# Tuning a minibinder against an Emcibacter NTF2 family protein

Target, a nuclear transport factor 2 family protein from Emcibacter: MTTEMTGEEKRAIEWYCQQLLNRITNLLDQGRWQELADCYTEDATLARPSDPDNPFRGRAEILASLEARPPRTTCHLLTNSMFEVKSPTEVLAFSRVLLISGDAGNGGAIETANPLLVGSFTDELKKTGEGWQIHNRQGSIDIKYNPQTS

Starting binder, 68 residues: SREVNIQTKELRDYANEQGIDISEKVPSPSSGMSKEELLANAKELDEKYKDMPNLQMMIRRLIELLEQ

Structure prediction before any mutation:
């Protein structure tokens, strides 16, 4: 016998999942690597756009990848999120992401000639004893927009 | 090694952020490029990008790992 979730239950789950993605995105830009790694399940996978066929596997490897990053300023704008609630504990998500980046600043606005990168995240989210977390994230870069520079 | 793979992936990702294509010289770890060829390529990139401190730092870290 199958029982479908109510519309209210689905909306609540979608809201919590959106808050997770917002938190992850802000933690990424803030360089808060341990907190960001904790948003992944213990056995999560993360495929970066630059190497889609060779994902990081496990929270420890994901943390190591974040810690290998140089100091820099990033702004990831996550938008157009769509959620498919599969069960009370499993959600598939798709989001667009715009990344603007440059060198590390001293607290003021920075100037950058880096390209604007438009991509997407395809996510499997799971509710565990630690709350909603990313179990699988696959990223892509779909558009590189190079502003004209001198 | 696992450390080389991590550094290769992060270097490639960072280069993309900078608008720099290094994929021929530093391909995906799954490409099967030899350690010796990757080291030679990384040394070439180190000289080429000497005016980009963060990129050079990541390249030099890759060289260090390859020379272990």
């Amino acid at each position: 016998m199958t029982t479908e979730m109510t519309g209210e239950e689905k909306r609540a789950i979608e809201w919590y999942c959106q808050q997770l993605l917002n938190r992850i995105t802000n933690l990424l830009d803030q360089g808060r690597w341990q907190e960001l790694a904790d948003c992944y399940t213990e056995d999560a996978t993360l495929a970066r756009p630059s190497d889609p066929d060779n994902p990081f596997r496990g929270r420890a490897e994901i943390l190591a990848s974040l810690e290998a990053r140089p100091p820099r300023t990033t702004c990831h704008l996550l938008t157009n999120s769509m959620f498919e609630v599969k069960s009370p504990t499993e959600v598939l998500a798709f989001s667009r992401v715009l990344l603007i980046s440059g060198d590390a600043g001293n607290g003021g606005a920075i100037e950058t000639a880096n390209p604007l990168l438009v991509g997407s995240f395809t996510d499997e989210l799971k509710k565990t004893g630690e709350g909603w977390q990313i179990h699988n994230r696959q990223g892509s870069i779909d558009i590189k927009y190079n502003p004209q520079t001198s | 090694s696992r450390e080389v793979n991590i550094q290769t992936k992060e270097l490639r990702d960072y280069a993309n952020e900078q608008g720099i294509d290094i994929s021929e010289k530093v391909p995906s770890p799954s490409s099967g490029m030899s350690k010796e060829e990757l080291l030679a390529n990384a040394k070439e990139l180190d000289e080429k990008y000497k005016d980009m401190p963060n990129l050079q730092m990541m390249i030099r870290r890759l060289i260090e790992l390859l020379e272990q």

The site on the target is largely made of loops, including R48, S50, D51, N54, P55 and F56, the stretch P70 to R72, and N114 and P115. A helix contributes E61, A64, S65 and A68, and strands supply L99, S101, L117, I141 and K144. The binder lays helix 1 across this surface, with further contacts from a loop and helix 3.

All structures and effects here come from computation, not measurement. Each mutant is compared with the parent sequence, meaning the best design up to that point. Mutations are always in the binder, and both chains happen to have an N54.

## 1. N54D

If you make N54D, predicted binding goes down. Binder N54, in helix 3, rests against target P70 and hydrogen bonds to the backbone of P71. The mutant has no reliable pose to inspect, but aspartate cannot donate a hydrogen bond as asparagine does, and its charge may be unwelcome near target D103. The parent stays.

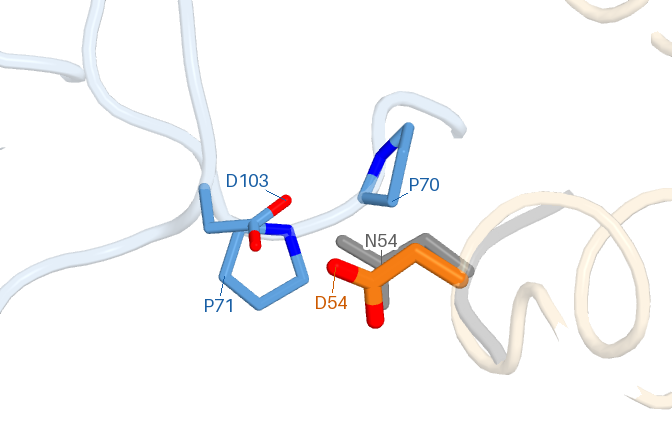
N54D beside target P70, P71 and D103, with the old side chain gray, the new one orange and the target's residues blue. Each close-up shows one of several predicted models, with close polar atoms joined by dashes; the text goes by what most predictions agree on, which may be fewer bonds.

## 2. Q7M + S23K + S30D

As a variant of the parent, Q7M + S23K + S30D is predicted to be a stronger binder. In helix 1, Q7 only grazes target A68, whereas methionine packs against it, a natural nonpolar pairing. In the loop, D30 makes a hydrogen bond to target N54 that serine lacked, while position 23 has no lasting contact either way.

Both new contacts could help, though neither is tested alone. This becomes the parent sequence.

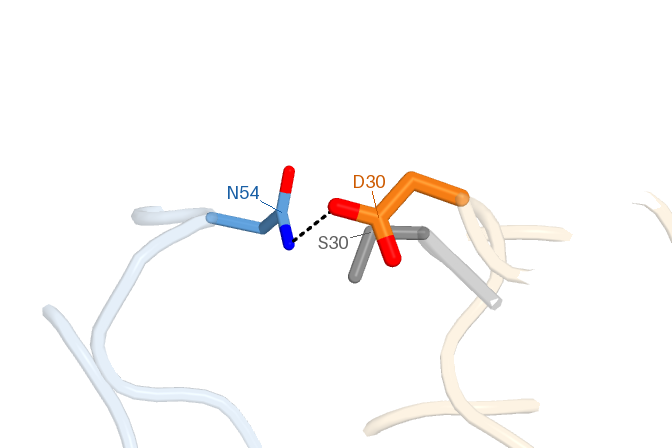
S30D with target N54.

## 3. R12K + Q18G + S28H

On this prediction, R12K + Q18G + S28H would make binding much weaker, with no dependable pose. In the parent, binder R12 hydrogen bonds to the backbone of target S50, loop residue S28 bonds to target D51, and Q18 brushes target N114 and P115.

Lysine keeps the charge but has less reach than arginine, glycine tends to loosen a helix, and histidine is much bulkier than serine. Any of these could be responsible, and none is kept.

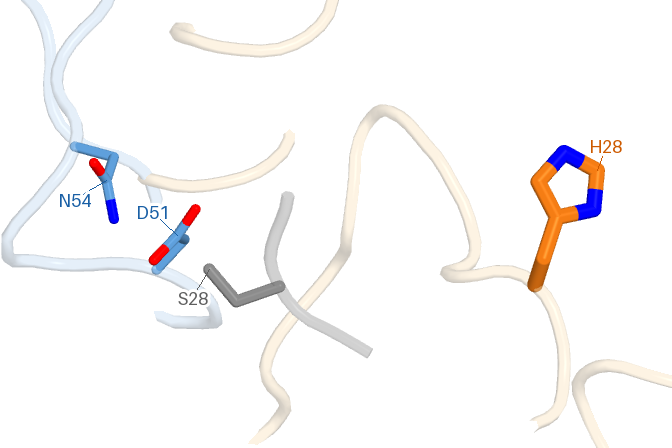
S28H laid onto the parent's pose, near target D51 and N54.

## 4. D30S + N54E + M58V

Introducing D30S + N54E + M58V is expected to lower binding sharply. Serine at 30 gives up the hydrogen bond to target N54. In helix 3, E54 loses the contacts with target P70 and P71 and sits against target D103, putting two negative charges together. V58 still touches target P70 but no longer reaches R69.

The repulsion would fit the N54D result, although the other two mutations also cost contacts. The parent is unchanged.

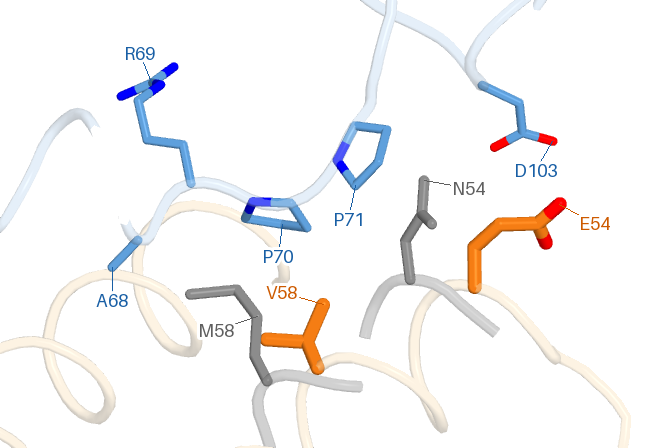
N54E and M58V with target A68, R69, P70, P71 and D103.

## 5. I6R + K9L + D13L

The binder is changed by I6R + K9L + D13L, and predicted binding is severely impaired. All three lie on the contact face of helix 1. I6 packs against target F56, E61, A64 and S65, K9 hydrogen bonds to the backbone of target N54, and D13 bonds to target S50.

No convincing pose emerges. Plausibly, arginine suits the snug nonpolar position poorly, while the leucines cannot replace side-chain hydrogen bonds. The set is dropped.

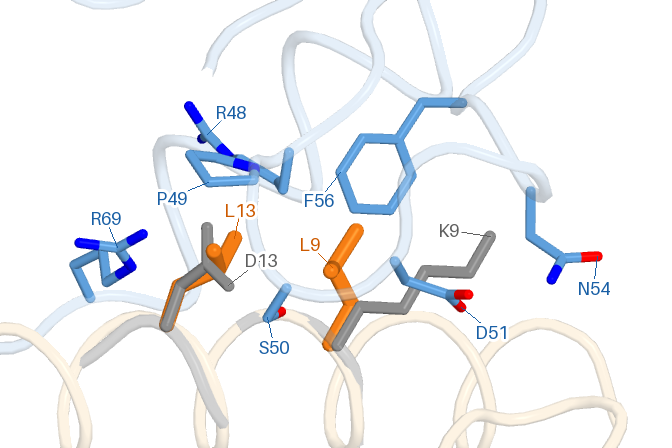
K9L and D13L laid onto the parent's pose, among target R48, P49, S50, D51, N54, F56 and R69.

## 6. E17K

Set against the parent, E17K falls far behind in predicted binding. Binder E17, in helix 1, forms salt bridges with target R69 and R72 and packs on L99 and L117. Lysine holds no lasting contact, and the whole pose shifts, taking binder K9 away from target N54 and F56.

This single mutation is easy to read: a positive charge facing two arginines probably turns attraction into repulsion. E17 stays.

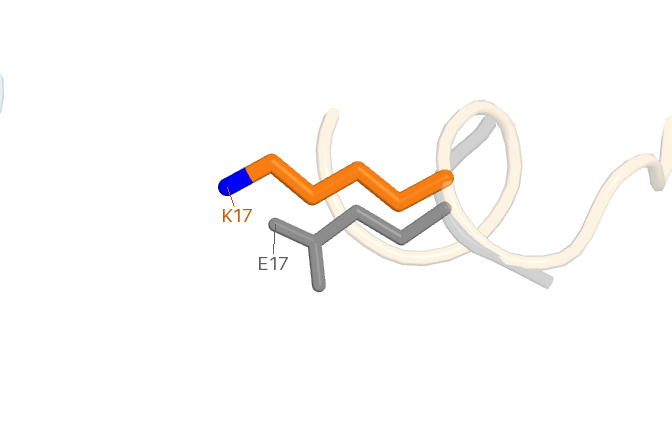
E17K with the old binder laid onto the new pose, where no target residue is close enough to draw.

## 7. R12K + K43E + M58V

If you make R12K + K43E + M58V, modelled binding drops steeply and the pose becomes uncertain. The mutations replace the arginine that bonds to the backbone of target S50 and shorten the methionine lying on target R69 and P70. K43, in helix 2, has no regular target contact.

R12K and M58V have each appeared in another poor mutant, so both are suspects, but neither is isolated. The parent stands.

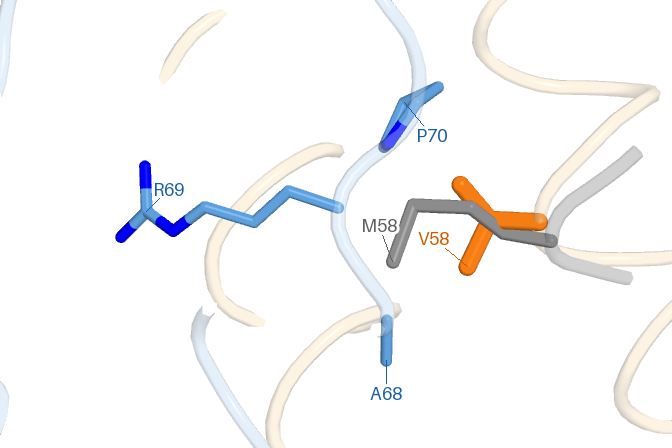
M58V with target A68, R69 and P70.

## 8. Q18M

Compared with the parent, Q18M is a stronger binder in the prediction. Glutamine at this helix 1 position only skims target N114 and P115, while methionine settles against N114. Binder M57 also gains a contact with target P71.

A flexible nonpolar side chain probably fits this edge of the site more closely than the amide does. Q18M joins the parent sequence.

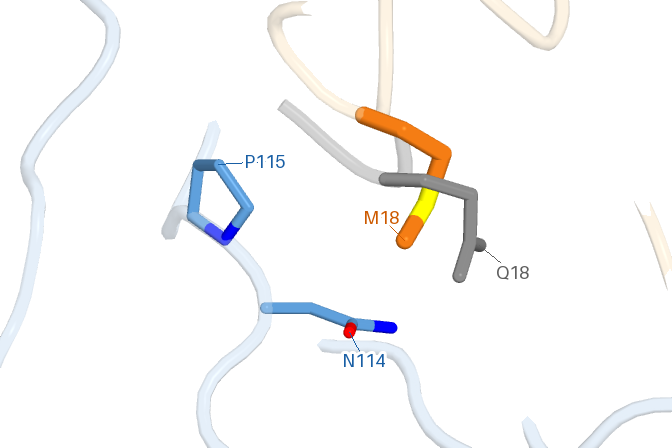
Q18M with target N114 and P115.

## 9. S28F + D30Y + M57R

On this prediction, S28F + D30Y + M57R would weaken binding greatly. In the current parent, binder S28 hydrogen bonds to target D51 and N54, D30 lightly touches that same N54, and M57 in helix 3 lies on target P70 and P71.

The mutant has no trustworthy pose. Two aromatic rings may crowd the polar loop contact, and arginine may be a poorer partner for the prolines than methionine. None is carried forward.

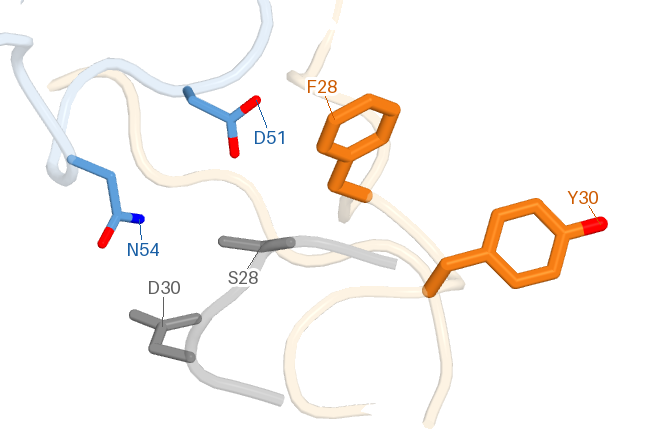
S28F and D30Y laid onto the parent's pose, near target D51 and N54.

## 10. D13G + E17Q + N54H

Introducing D13G + E17Q + N54H is predicted to reduce binding by a wide margin. Glycine removes the salt bridge from binder D13 to target R69. Q17 keeps a hydrogen bond to target R72 but loses the salt bridges to both arginines. H54 trades target P70 and P71 for a hydrogen bond to D103.

Elsewhere, binder K9 gains a backbone hydrogen bond with target R48, R12 packs on target D51, and N16 bonds to the backbone of target S50. These gains apparently do not cover the losses, which cannot be pinned on one mutation. The parent is retained.

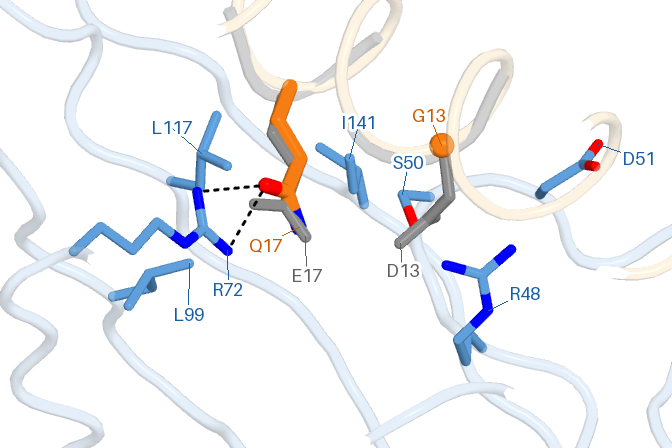
E17Q and D13G with target R48, S50, D51, R72, L99, L117 and I141.

## 11. K9E + R12Y + M18I

With the binder changed by K9E + R12Y + M18I, the expected result is weaker binding. E9 loses lysine's hydrogen bonds to the backbone of target N54 and P55, and brings a negative charge close to target D51. Y12 packs on target S50, but gives up arginine's hydrogen bond there and its salt bridge with D51. I18 still touches target N114.

The likely lesson is that the area around target D51 prefers positive partners. These mutations are set aside.

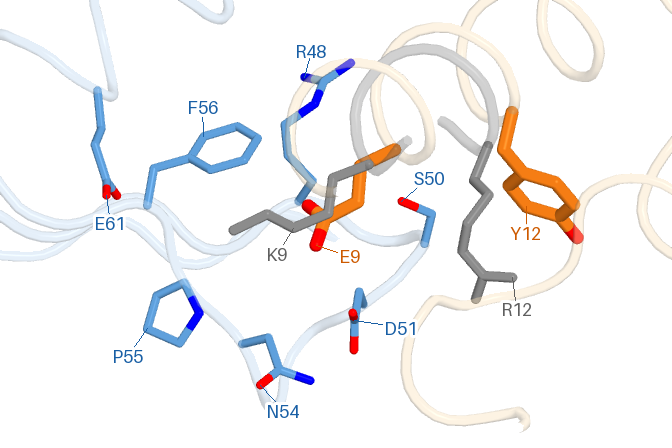
K9E and R12Y with target R48, S50, D51, N54, P55, F56 and E61.

## 12. E10S

Against the parent, E10S does far worse in predicted binding and yields no reliable pose. Binder E10, midway along helix 1, forms salt bridges with target R48 and R69 and packs against F56, S65 and A68.

Serine is too short for those bridges and offers little packing surface. Either loss may matter, since this mutation removes charge and bulk together. E10 remains in the parent.

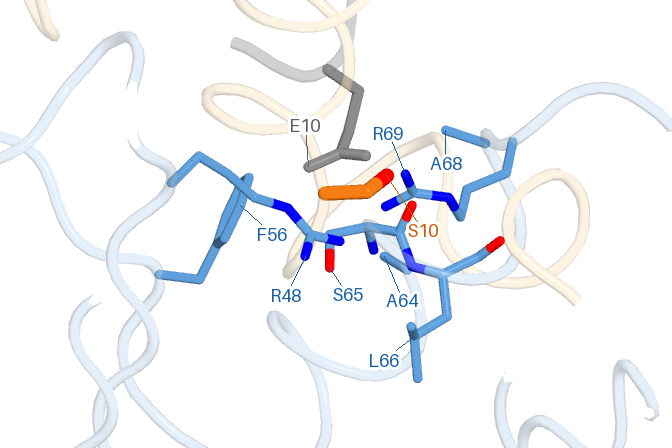
E10S laid onto the parent's pose, with target R48, F56, A64, S65, L66, A68 and R69.

## 13. N16W + E17M + S28Y

If you make N16W + E17M + S28Y, computed binding decreases. W16, in helix 1, spreads over target P49, S50, I141 and K144 but loses asparagine's side-chain hydrogen bonds to S50 and K144. M17 packs on target P49 and L117 without the arginine salt bridges. Y28 rests on target D51 instead of hydrogen bonding to D51 and N54.

Each swaps polar bonds for packing, which seems a poor trade overall. The parent carries on.

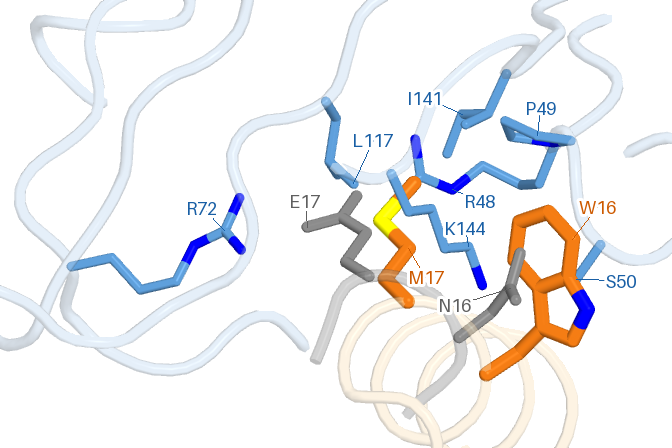
E17M and N16W with target R48, P49, S50, R72, L117, I141 and K144.

## 14. R12F

As a variant of the parent, R12F is predicted to be a much weaker binder. Phenylalanine lies against target S50, but can make neither arginine's hydrogen bond to the S50 backbone nor its salt bridge with target D51.

This isolates position 12 and suggests that bulk alone is not enough. Lysine also appears only in poor mutants, so arginine's reach and geometry may count along with its charge. R12 is kept.

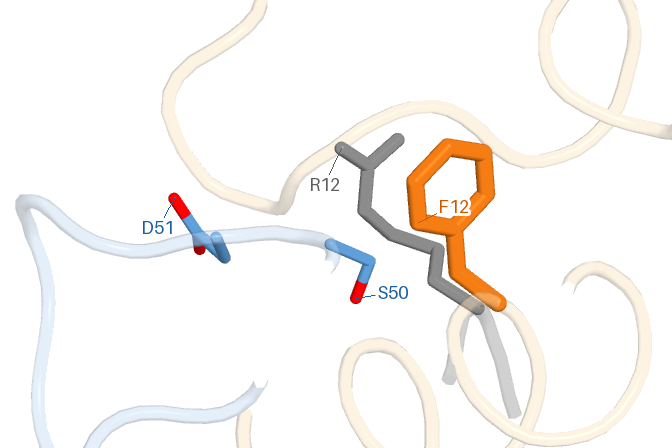
R12F with target S50 and D51.

## 15. M18R + D30N + M58L

On this prediction, M18R + D30N + M58L would leave binding far weaker, without a credible pose. In the parent, M18 packs on target N114, M58 packs on target P70, and D30 just reaches target N54.

Arginine puts a charge where methionine was favored, and leucine changes the shape offered to the proline. These modest contacts do not clearly explain so large a drop. The parent is unchanged.

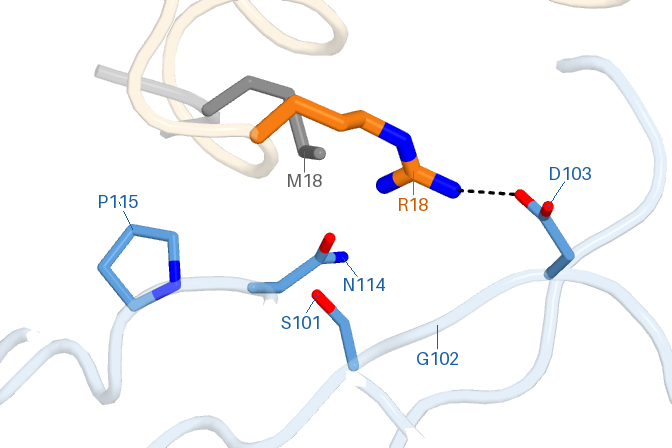
M18R with target S101, G102, D103, N114 and P115.

## 16. E10V + D13G + S34P

Introducing E10V + D13G + S34P is expected to raise binding. V10 keeps the packing on target S65 and A68 while giving up the F56 contact and the salt bridges to R48 and R69. G13 also loses a bridge to target R69, and loop position 34 makes no steady contact as either serine or proline.

As in mutant 10, binder K9 gains a backbone hydrogen bond with target R48, R12 packs on target D51, and N16 bonds to the backbone of target S50. The shared D13G may let helix 1 sit closer to that loop, although binder M7 loses its packing on target A68. Valine may supply packing that serine could not, but no single mutation can take the credit. This becomes the parent sequence.

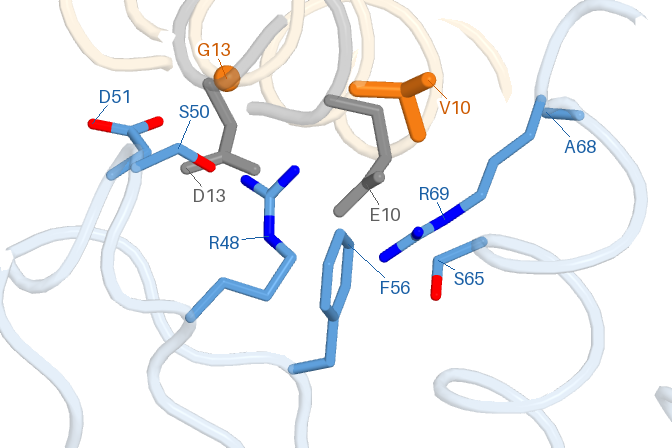
E10V and D13G with target R48, S50, D51, F56, S65, A68 and R69.

## The best design

The best design combines Q7M + S30D + S23K + Q18M + E10V + D13G + S34P. It has a confidently modelled interface and is predicted to bind far better than the start.

Final sequence: SREVNIMTKVLRGYANEMGIDIKEKVPSPDSGMPKEELLANAKELDEKYKDMPNLQMMIRRLIELLEQ

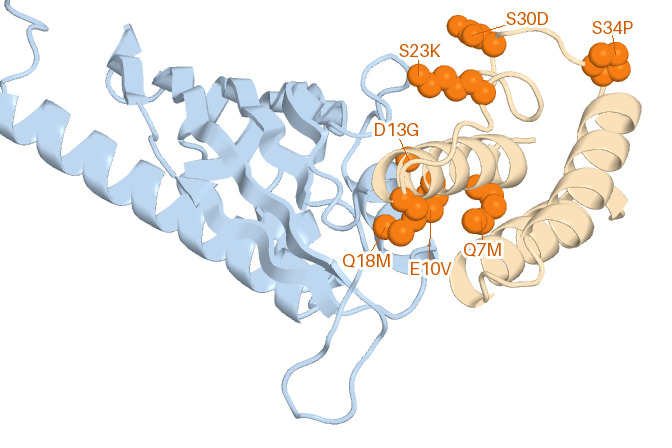
The final complex, with the target pale blue, the binder pale orange and side chains that differ from the start as orange spheres.

## What this target wants from a binder

Helix 1 carries most of the interface, and the predictions favor two charged anchors on it: R12 against target D51 and E17 against target R72. Around them, binder K9, N16 and S28 supply hydrogen bonds to the target loop from R48 to P55, and N16 also reaches target K144.

The favored packing comes from binder I6 and V10 on the target helix around S65, M18 on target N114, and Y14, M57 and M58 on target P70. Beside those methionines, neutral binder N54 bonds to the backbone of target P71. Valine at 10 and glycine at 13 are supported only together, alongside P34.

The predictions argue most directly against lysine at 17, phenylalanine at 12, aspartate at 54, and serine in place of E10. With less certainty, because the mutations came in groups, they also discourage a negative charge at 9, bulky rings at 28 and shorter side chains at 58.